# Side-chain swaps in a nanobody against an HTH hxlR-type protein

The target, an HTH hxlR-type domain-containing protein from Archangiaceae: MRKTSSTNFKNERALDESCPLAYAIRLIGHRWKPHLLWDLFSGPKRFSELKARTEGISERMLASQLKQLEVDGLVEKLPLRPGARVAKYRISQAGQQLQPLLLELARWGQKHRVARRDRGK

The starting nanobody, numbered sequentially: QVQLVESGGGLVQAGGSLRLSCAASGFTLSTYNSHWYRQAPGKEREWVAAIQGEDDYAHYADSVKGRFTISRDNAKNTVYLQMNSLKPEDTAVYYCNVINNGNFPDAGLYWGQGTQVTVSS

Predicted complex (target, then binder):
């Protein structure tokens, strides 16, 4: 959980309320969140499947990121049936709508990153 | 050549039904996420429904939930939108969109040219 200092937390929330872009970036702009969302666009996955597909993430960090995505309404934890040992995670309705937006953002990012490298030569 | 071709639009009275089709050629739909969007005159394009490639899980906008059903027929390489209990507010050009969930950023993103749906009162 992000540690809340009074001033920083209030400043972030005020900007969210006045700027839809700032709000959206806060929801998805943390380390592994765009990658995890992308993995879930194709279908539900177990925690272990997400861990295997996400190089460098610890189990503690993965659990934290999935919980944050769930709290923010972008991911759902599927109900366990009686006797089931492993939950699956699924993209929510709101989360599914992000798929084309994230792809376009990634395409822009790739072009911009390449252009900066070429100019620095 | 990759193509998406929508069909099945037309004029229908309120309360009626239509089934839209989105036929893909040049690639196989079974691993792509497929979306339907619509755009009414003078309005922004809005998301309507999606079906996931791996699990066939479907998501719907609240405005169409319970009335519209998205499905995929892999043998025909076609995605459908069954639209029941149509309302004048459903009048729009309907577009299909498919996204390959391959590695970023080389995932394919394809749009059809649209099919008109007009619902008269």
């Amino acid at each position: 959980m992000r540690k809340t200092s009074s001033t920083n937390f209030k400043n972030e929330r005020a900007l969210d309320e006045s700027c839809p872009l700032a709000y959206a970036i806060r929801l998805i702009g943390h380390r592994w969140k765009p990658h995890l969302l992308w993995d879930l666009f194709s279908g539900p996955k177990r925690f272990s499947e997400l861990k295997a597909r996400t190089e460098g993430i610890s189990e503690r960090m993965l659990a934290s990121q999935l919980k944050q995505l769930e709290v923010d309404g972008l991911v759902e934890k599927l109900p366990l049936r009686p006797g089931a040992r492993v939950a699956k995670y699924r993209i929510s309705q709101a989360g599914q709508q992000l798929q084309p937006l994230l792809l376009e953002l990634a395409r822009w990012g790739q072009k911009h990153r390449v252009a900066r490298r070429d100019r620095g030569k | 050549q990759v193509q998406l071709v929508e069909s099945g639009g037309g004029l229908v009275q309120a309360g009626g039904s239509l089934r839209l089709s989105c036929a893909a050629s040049g690639f196989t739909l079974s691993t792509y996420n497929s979306h339907w969007y619509r755009q009414a005159p003078g309005k922004e394009r809005e998301w309507v429904a999606a079906i996931q490639g791996e699990d066939d899980y479907a998501h719907y906008a609240d405005s169409v939930k319970g009335r519209f059903t998205i499905s995929r027929d892999n043998a025909k390489n076609t995605v459908y939108l069954q639209m029941n209990s149509l309302k004048p507010e459903d009048t729009a050009v309907y577009y299909c969109n498919v996204i390959n969930n391959g590695n970023f950023p080389d995932a394919g993103l394809y749009w059809g040219q649209g099919t008109q749906v007009t619902v008269s009162s």

All structures and binding outcomes described here were computed, and none was measured.

## N33T/F104V

The binder's Asn33, in CDR1, hydrogen-bonded to the target's Phe41 backbone and Gln99, while its CDR3 residue Phe104 lay against the target's Trp38, Leu103 and Ala106. Swapping both gave a predicted gain, and the mutant became the parent sequence. Thr33 kept the Phe41 bond but only rested against Gln99, and Val104 lost Leu103. These reduced contacts did not explain the gain.

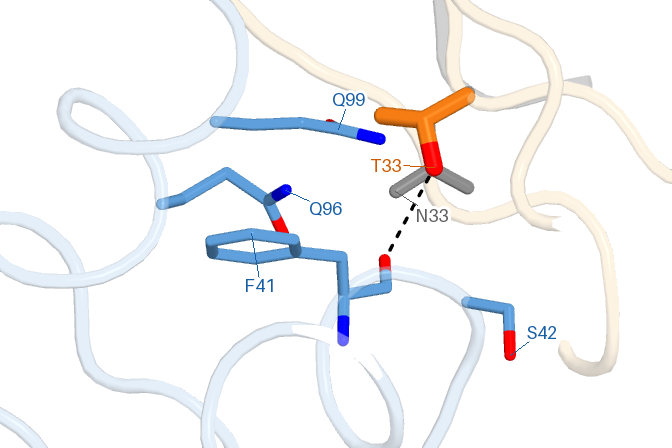
N33T near the target's Phe41 and Gln99, with the old side chain gray, the new one orange and target residues blue. Dashes in these pictures mark polar contacts in a single prediction; the discussion ignores those that don't recur across predictions.

## Q52T

In CDR2, Gln52 hydrogen-bonded to the target's Leu40 backbone and Gln96 and touched Ser42. Threonine was predicted to destabilize the complex severely and was discarded. No reliable binding mode emerged, perhaps because a short, branched side chain could not span those partners.

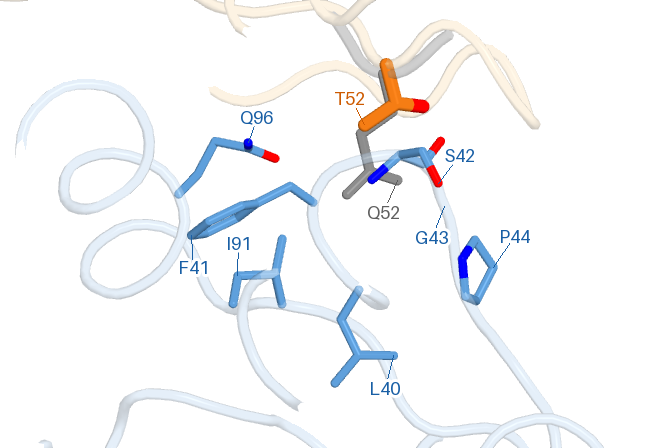
Q52T, overlaid on the parent's pose, near the target's Leu40, Ser42 and Gln96.

## Q52N/G102P

This mutant shortened the same glutamine and replaced CDR3's Gly102, whose backbone hydrogen-bonded to the target's Trp38. The predicted loss was large, and the parent sequence stayed. Again the binder could not be placed with confidence. Asparagine's amide may have fallen short, or proline may have constrained the loop.

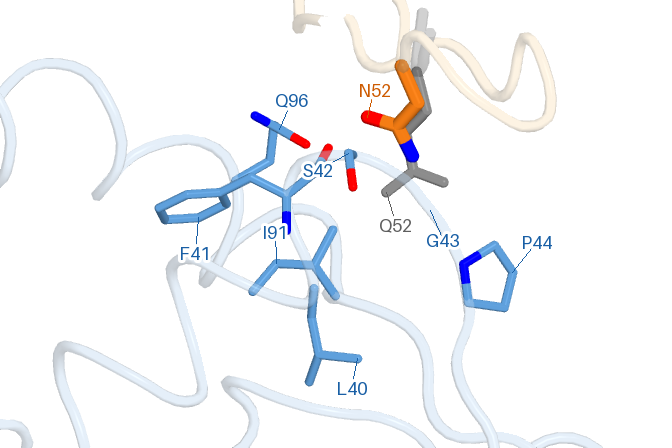
Q52N near the target's Leu40, Ser42 and Gln96.

## I99L

The binder's Ile99, in CDR3, sat against the target's Gln99 and Pro100. Leucine was expected to hurt badly and was not kept. The mutant had no dependable pose. Since these isomers differ only in where they branch, shape probably mattered beyond hydrophobicity.

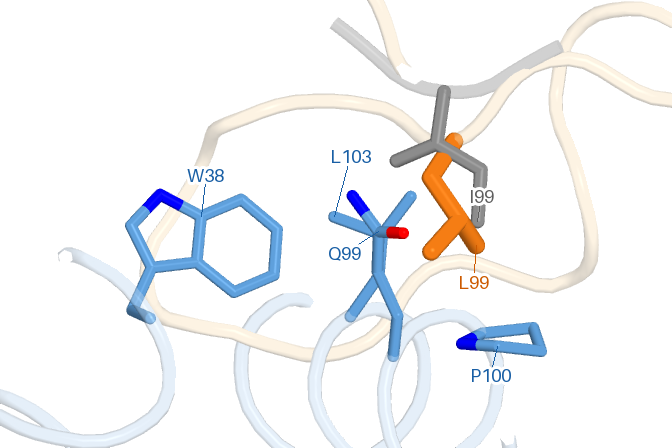
I99L, overlaid on the parent's pose, near the target's Gln99 and Pro100.

## E54L/H59Q

In CDR2, Glu54 hydrogen-bonded to the target's Ser42 and formed a salt bridge with Lys45. His59 bonded to the target's Ile91 and Gln93 backbones and touched Ser92, Gln93 and Gln96. A predicted loss left the parent sequence in place. Leu54 only grazed Ser42, while the binder's Gln59 bonded to the Ile91 and Ser92 backbones without histidine's packing. Either the missing charge or the missing ring could have been responsible.

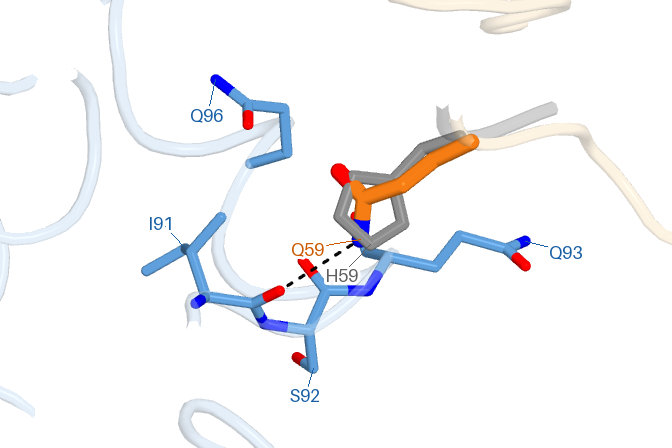
H59Q near the target's Ile91, Ser92, Gln93 and Gln96.

## P105A/L109D

Within CDR3, Pro105 brushed the target's Gln110, and Leu109 lay against its Pro100 and Leu103. The swaps were predicted to stabilize the complex and were carried forward. Ala105 made no lasting contact. Asp109 still touched Leu103 and paired with the target's Arg107, despite the like charge of Glu104 nearby. That salt bridge plausibly helped, although removing proline might also have relaxed the loop.

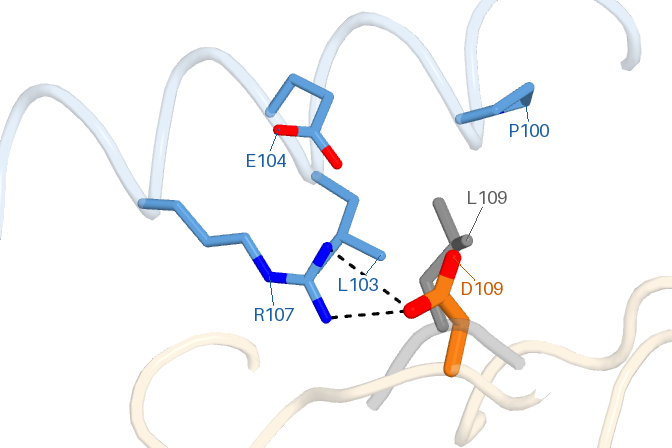
L109D near the target's Pro100, Leu103, Glu104 and Arg107.

## G53S

Gly53, in CDR2, made only glancing contact with the target's Ser42. Serine was expected to help, and it joined the parent sequence. Both its main chain and its hydroxyl hydrogen-bonded to the Ser42 backbone, and the binder's Glu54 and Asn101 gained contacts with Gly43 and Phe41, respectively. A less flexible residue probably settled CDR2 against this target loop.

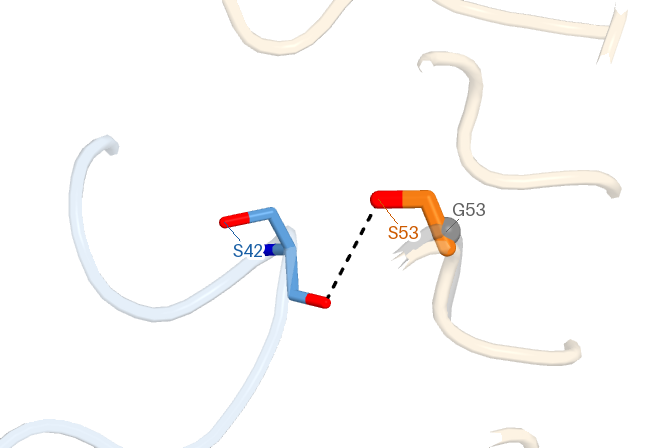
G53S beside the target's Ser42.

## N100E/V104I

The binder's Asn100, in CDR3, skimmed the target's Trp38, which was now Val104's only packing partner. This pair brought a predicted gain and was adopted. Ile104 reached Ala106 as well, and the binder's Ala107 regained a backbone hydrogen bond to the target's Arg107. Glu100 remained peripheral. Better packing was one possible cause, but this mutant could not separate the swaps.

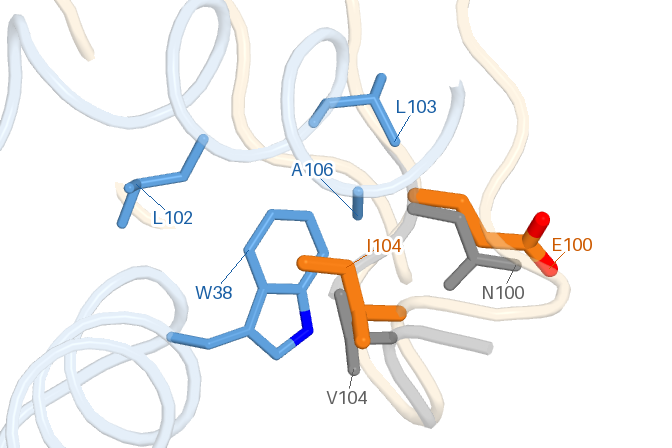
N100E/V104I near the target's Trp38, Leu103 and Ala106.

## Q52T/Y57F

In CDR2, Gln52 now touched the target's Ser42 and Gly43 and still bonded to Gln96, while Tyr57 leaned on and hydrogen-bonded to its Arg90. Changing both was predicted to destabilize the complex greatly, so neither swap was kept. No credible pose was found, as with Q52T alone, which made threonine the likelier cause.

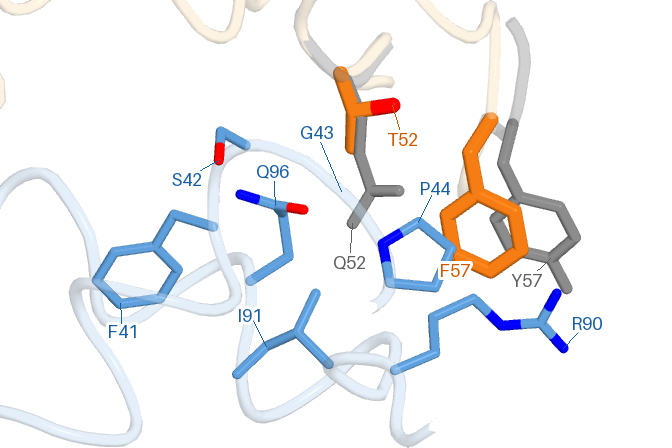
Q52T/Y57F, overlaid on the parent's pose, near the target's Ser42, Arg90 and Gln96.

## Y57F

Alone, this swap removed just the hydroxyl from the binder's ring at the target's Arg90. Predicted binding was essentially unchanged, and the parent sequence kept tyrosine. Phe57 lost the hydrogen bond but still lay against Arg90, suggesting that the bond contributed little.

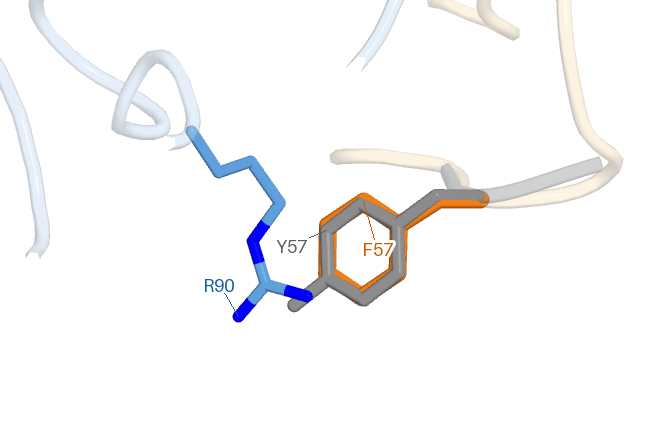
Y57F beside the target's Arg90.

## G102F/G108Y

Two CDR3 glycines became aromatic: Gly102, bonded through its backbone to the target's Trp38, and Gly108, at the fringe of its Arg107. The mutant was expected to hurt binding and was set aside. Neither ring made much contact, and the backbone bonds from binder positions 102 and 107 disappeared. The loop may have needed glycine's freedom at one or both swapped sites.

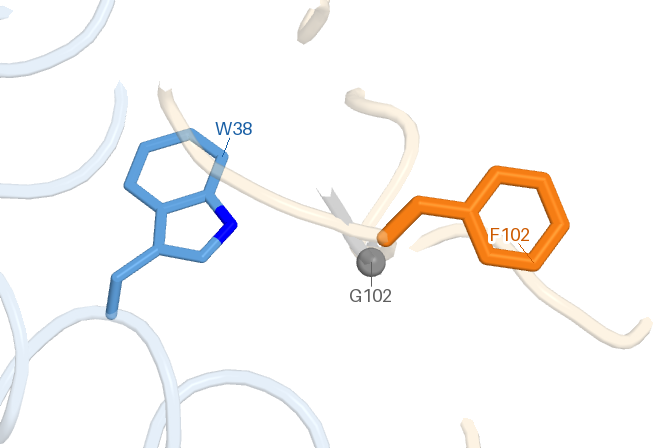
G102F beside the target's Trp38.

## Y57F/I104E

The swap at Tyr57, partner of the target's Arg90, was combined with one at Ile104, which rested on its Trp38 and Ala106. A large predicted loss ruled the mutant out. Both new residues kept their packing partners. Because Y57F alone was neutral, the likely cause was the binder's Glu104, whose carboxylate would be costly to desolvate against a nonpolar patch.

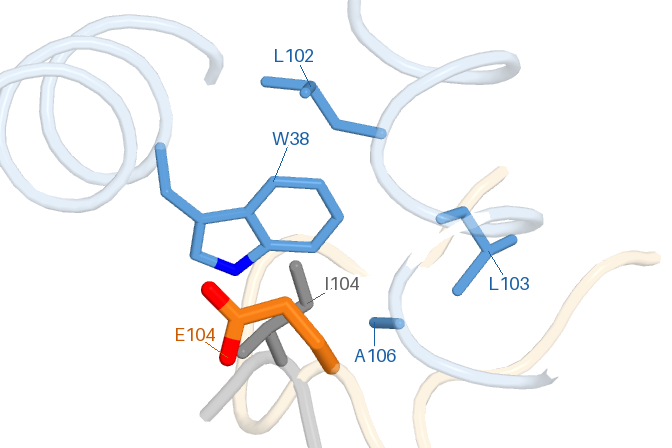
I104E near the target's Trp38, Leu103 and Ala106.

## I104V

Here the binder's Ile104, on the same Trp38 and Ala106 patch, was trimmed by one carbon. The swap was expected neither to help nor to hurt, and isoleucine stayed. Valine touched both target residues, so either side chain seemed adequate. This hinted that Glu100 had contributed to the earlier N100E/V104I gain, though its contacts did not show how.

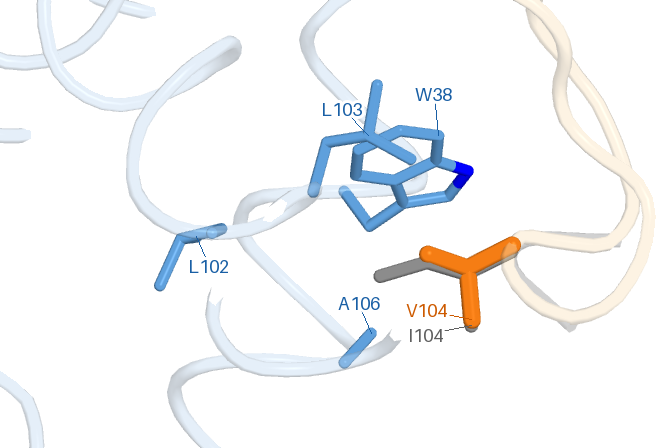
I104V near the target's Trp38, Leu103 and Ala106.

## E54S/I104Y

The binder's Glu54 engaged the target's Ser42, Gly43 and Lys45, and Ile104 covered its Trp38 and Ala106. Together the swaps were predicted to destabilize the complex, and they were dropped. Ser54 still hydrogen-bonded to Ser42 but lacked the salt bridge, while Tyr104 touched only Trp38. As with E54L, losing the Lys45 pairing may have mattered, but tyrosine could have shared the blame.

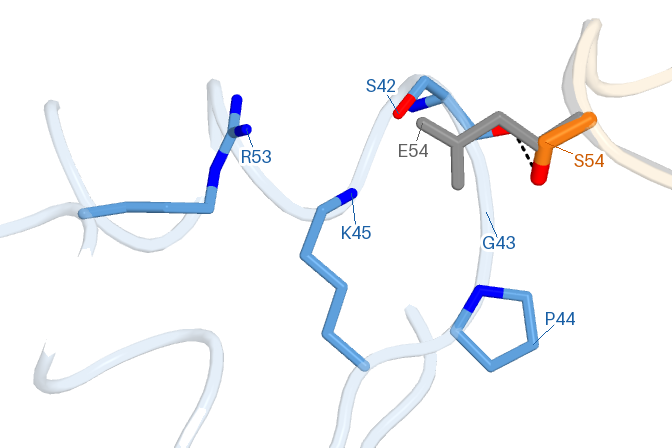
E54S near the target's Ser42, Gly43 and Lys45.

## S53T

The binder's Ser53 shared a main-chain hydrogen bond with the target's Ser42. Threonine made no appreciable predicted difference, so the parent sequence stood. Thr53 kept that bond and offered its hydroxyl to the Ser42 backbone, apparently with room for the extra methyl group.

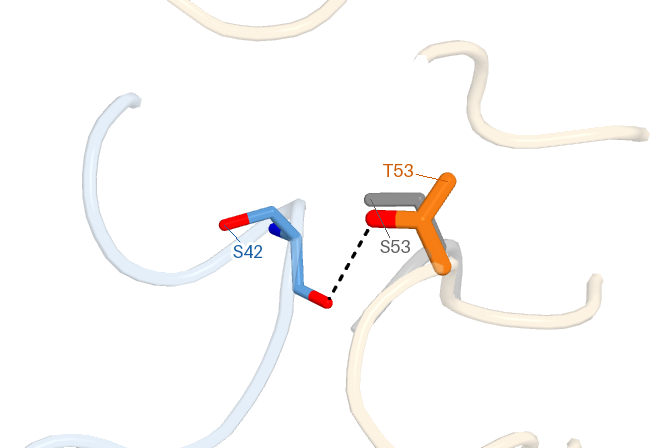
S53T beside the target's Ser42.

## H35R/A107F

His35, in CDR1, hydrogen-bonded to the target's Gln99. Ala107, in CDR3, touched the target's Trp38 and bonded through its backbone to Arg107. Enlarging both was expected to hurt severely, and the mutant was rejected. Arg35 added contacts with the target's Gln96 and Pro100, and Phe107 with Leu103 and Ala106. However, the bond to Arg107 vanished, as did those from the binder's Gln52 and Tyr57, suggesting that the bulk shifted the interface.

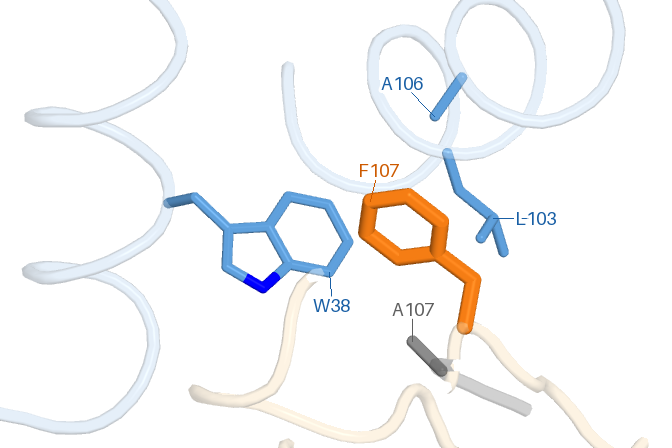
A107F near the target's Trp38, Leu103 and Ala106.

## I99T/D109E

In CDR3, Ile99 lay on the target's Gln99 and Pro100, and Asp109 touched Leu103 and paired with Arg107. The result was a large predicted loss, and the parent sequence was retained. Glu109 preserved aspartate's contacts, whereas Thr99 exchanged Pro100 for Trp38, and the binder's Ala107 lost its backbone bond. Given the I99L result, replacing isoleucine was the more probable cause.

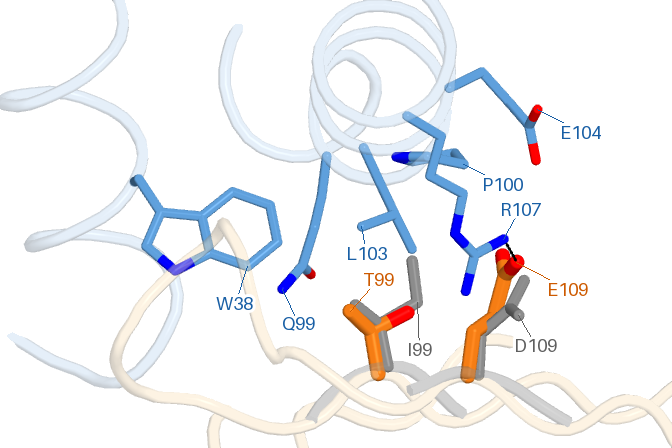
I99T/D109E near the target's Gln99, Pro100 and Arg107.

## E100I/N103V

The binder's Glu100 and Asn103, both in CDR3, scarcely reached the target's Trp38. These hydrophobic swaps were predicted to destabilize the complex sharply and were abandoned. No trustworthy pose remained. Such slight contacts could not explain the loss, which might have reflected an altered loop conformation.

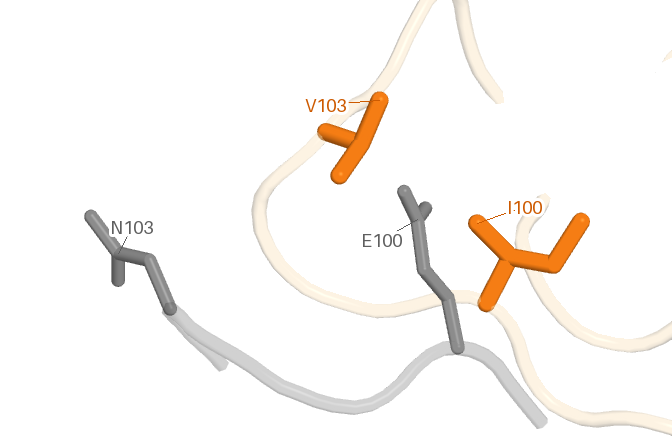
E100I/N103V, overlaid on the parent's pose, with no target residue close enough to be drawn.

## The final design

The best design overall carried N33T/G53S/N100E/F104I/P105A/L109D, with a large predicted gain over the start and a confidently modelled interface.

Its sequence: QVQLVESGGGLVQAGGSLRLSCAASGFTLSTYTSHWYRQAPGKEREWVAAIQSEDDYAHYADSVKGRFTISRDNAKNTVYLQMNSLKPEDTAVYYCNVIENGNIADAGDYWGQGTQVTVSS

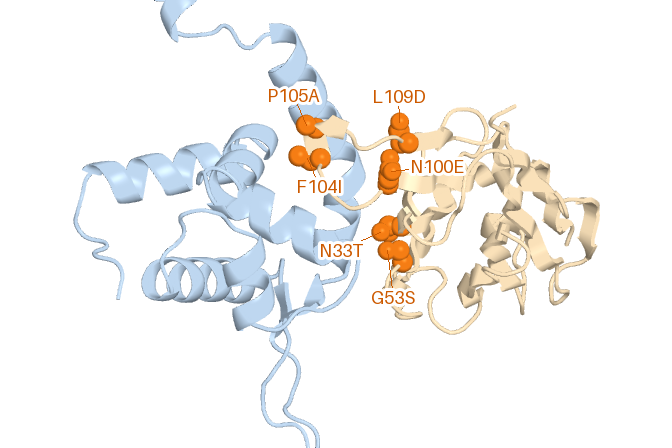
The final complex, with the target pale blue, the binder pale orange and side chains differing from the start as orange spheres.

## What the predictions favored

Along the target's Ser42 to Lys45 loop, the predictions favored polar CDR2 residues: glutamine at binder position 52, reaching across to Gln96; serine or threonine at 53; and glutamate at 54, opposite Lys45. Either tyrosine or phenylalanine at 57 suited the target's Arg90. The binder's Thr33, His35 and His59 supplied hydrogen bonds around the target's Phe41, Gln99 and Ile91, though none was tested alone.

In CDR3, they favored isoleucine at 99 against the target's Gln99 and Pro100, isoleucine or valine at 104 against Trp38 and Ala106, and aspartate at 109 facing Arg107.

The clearest things to avoid were a shorter side chain at binder position 52, even a conservative swap at 99, and a negative charge at 104. On the less certain evidence of paired swaps, the predictions also disfavored bulk at 35 and 107, replacing the glycines at 102 and 108, and hydrophobic residues at 100 and 103.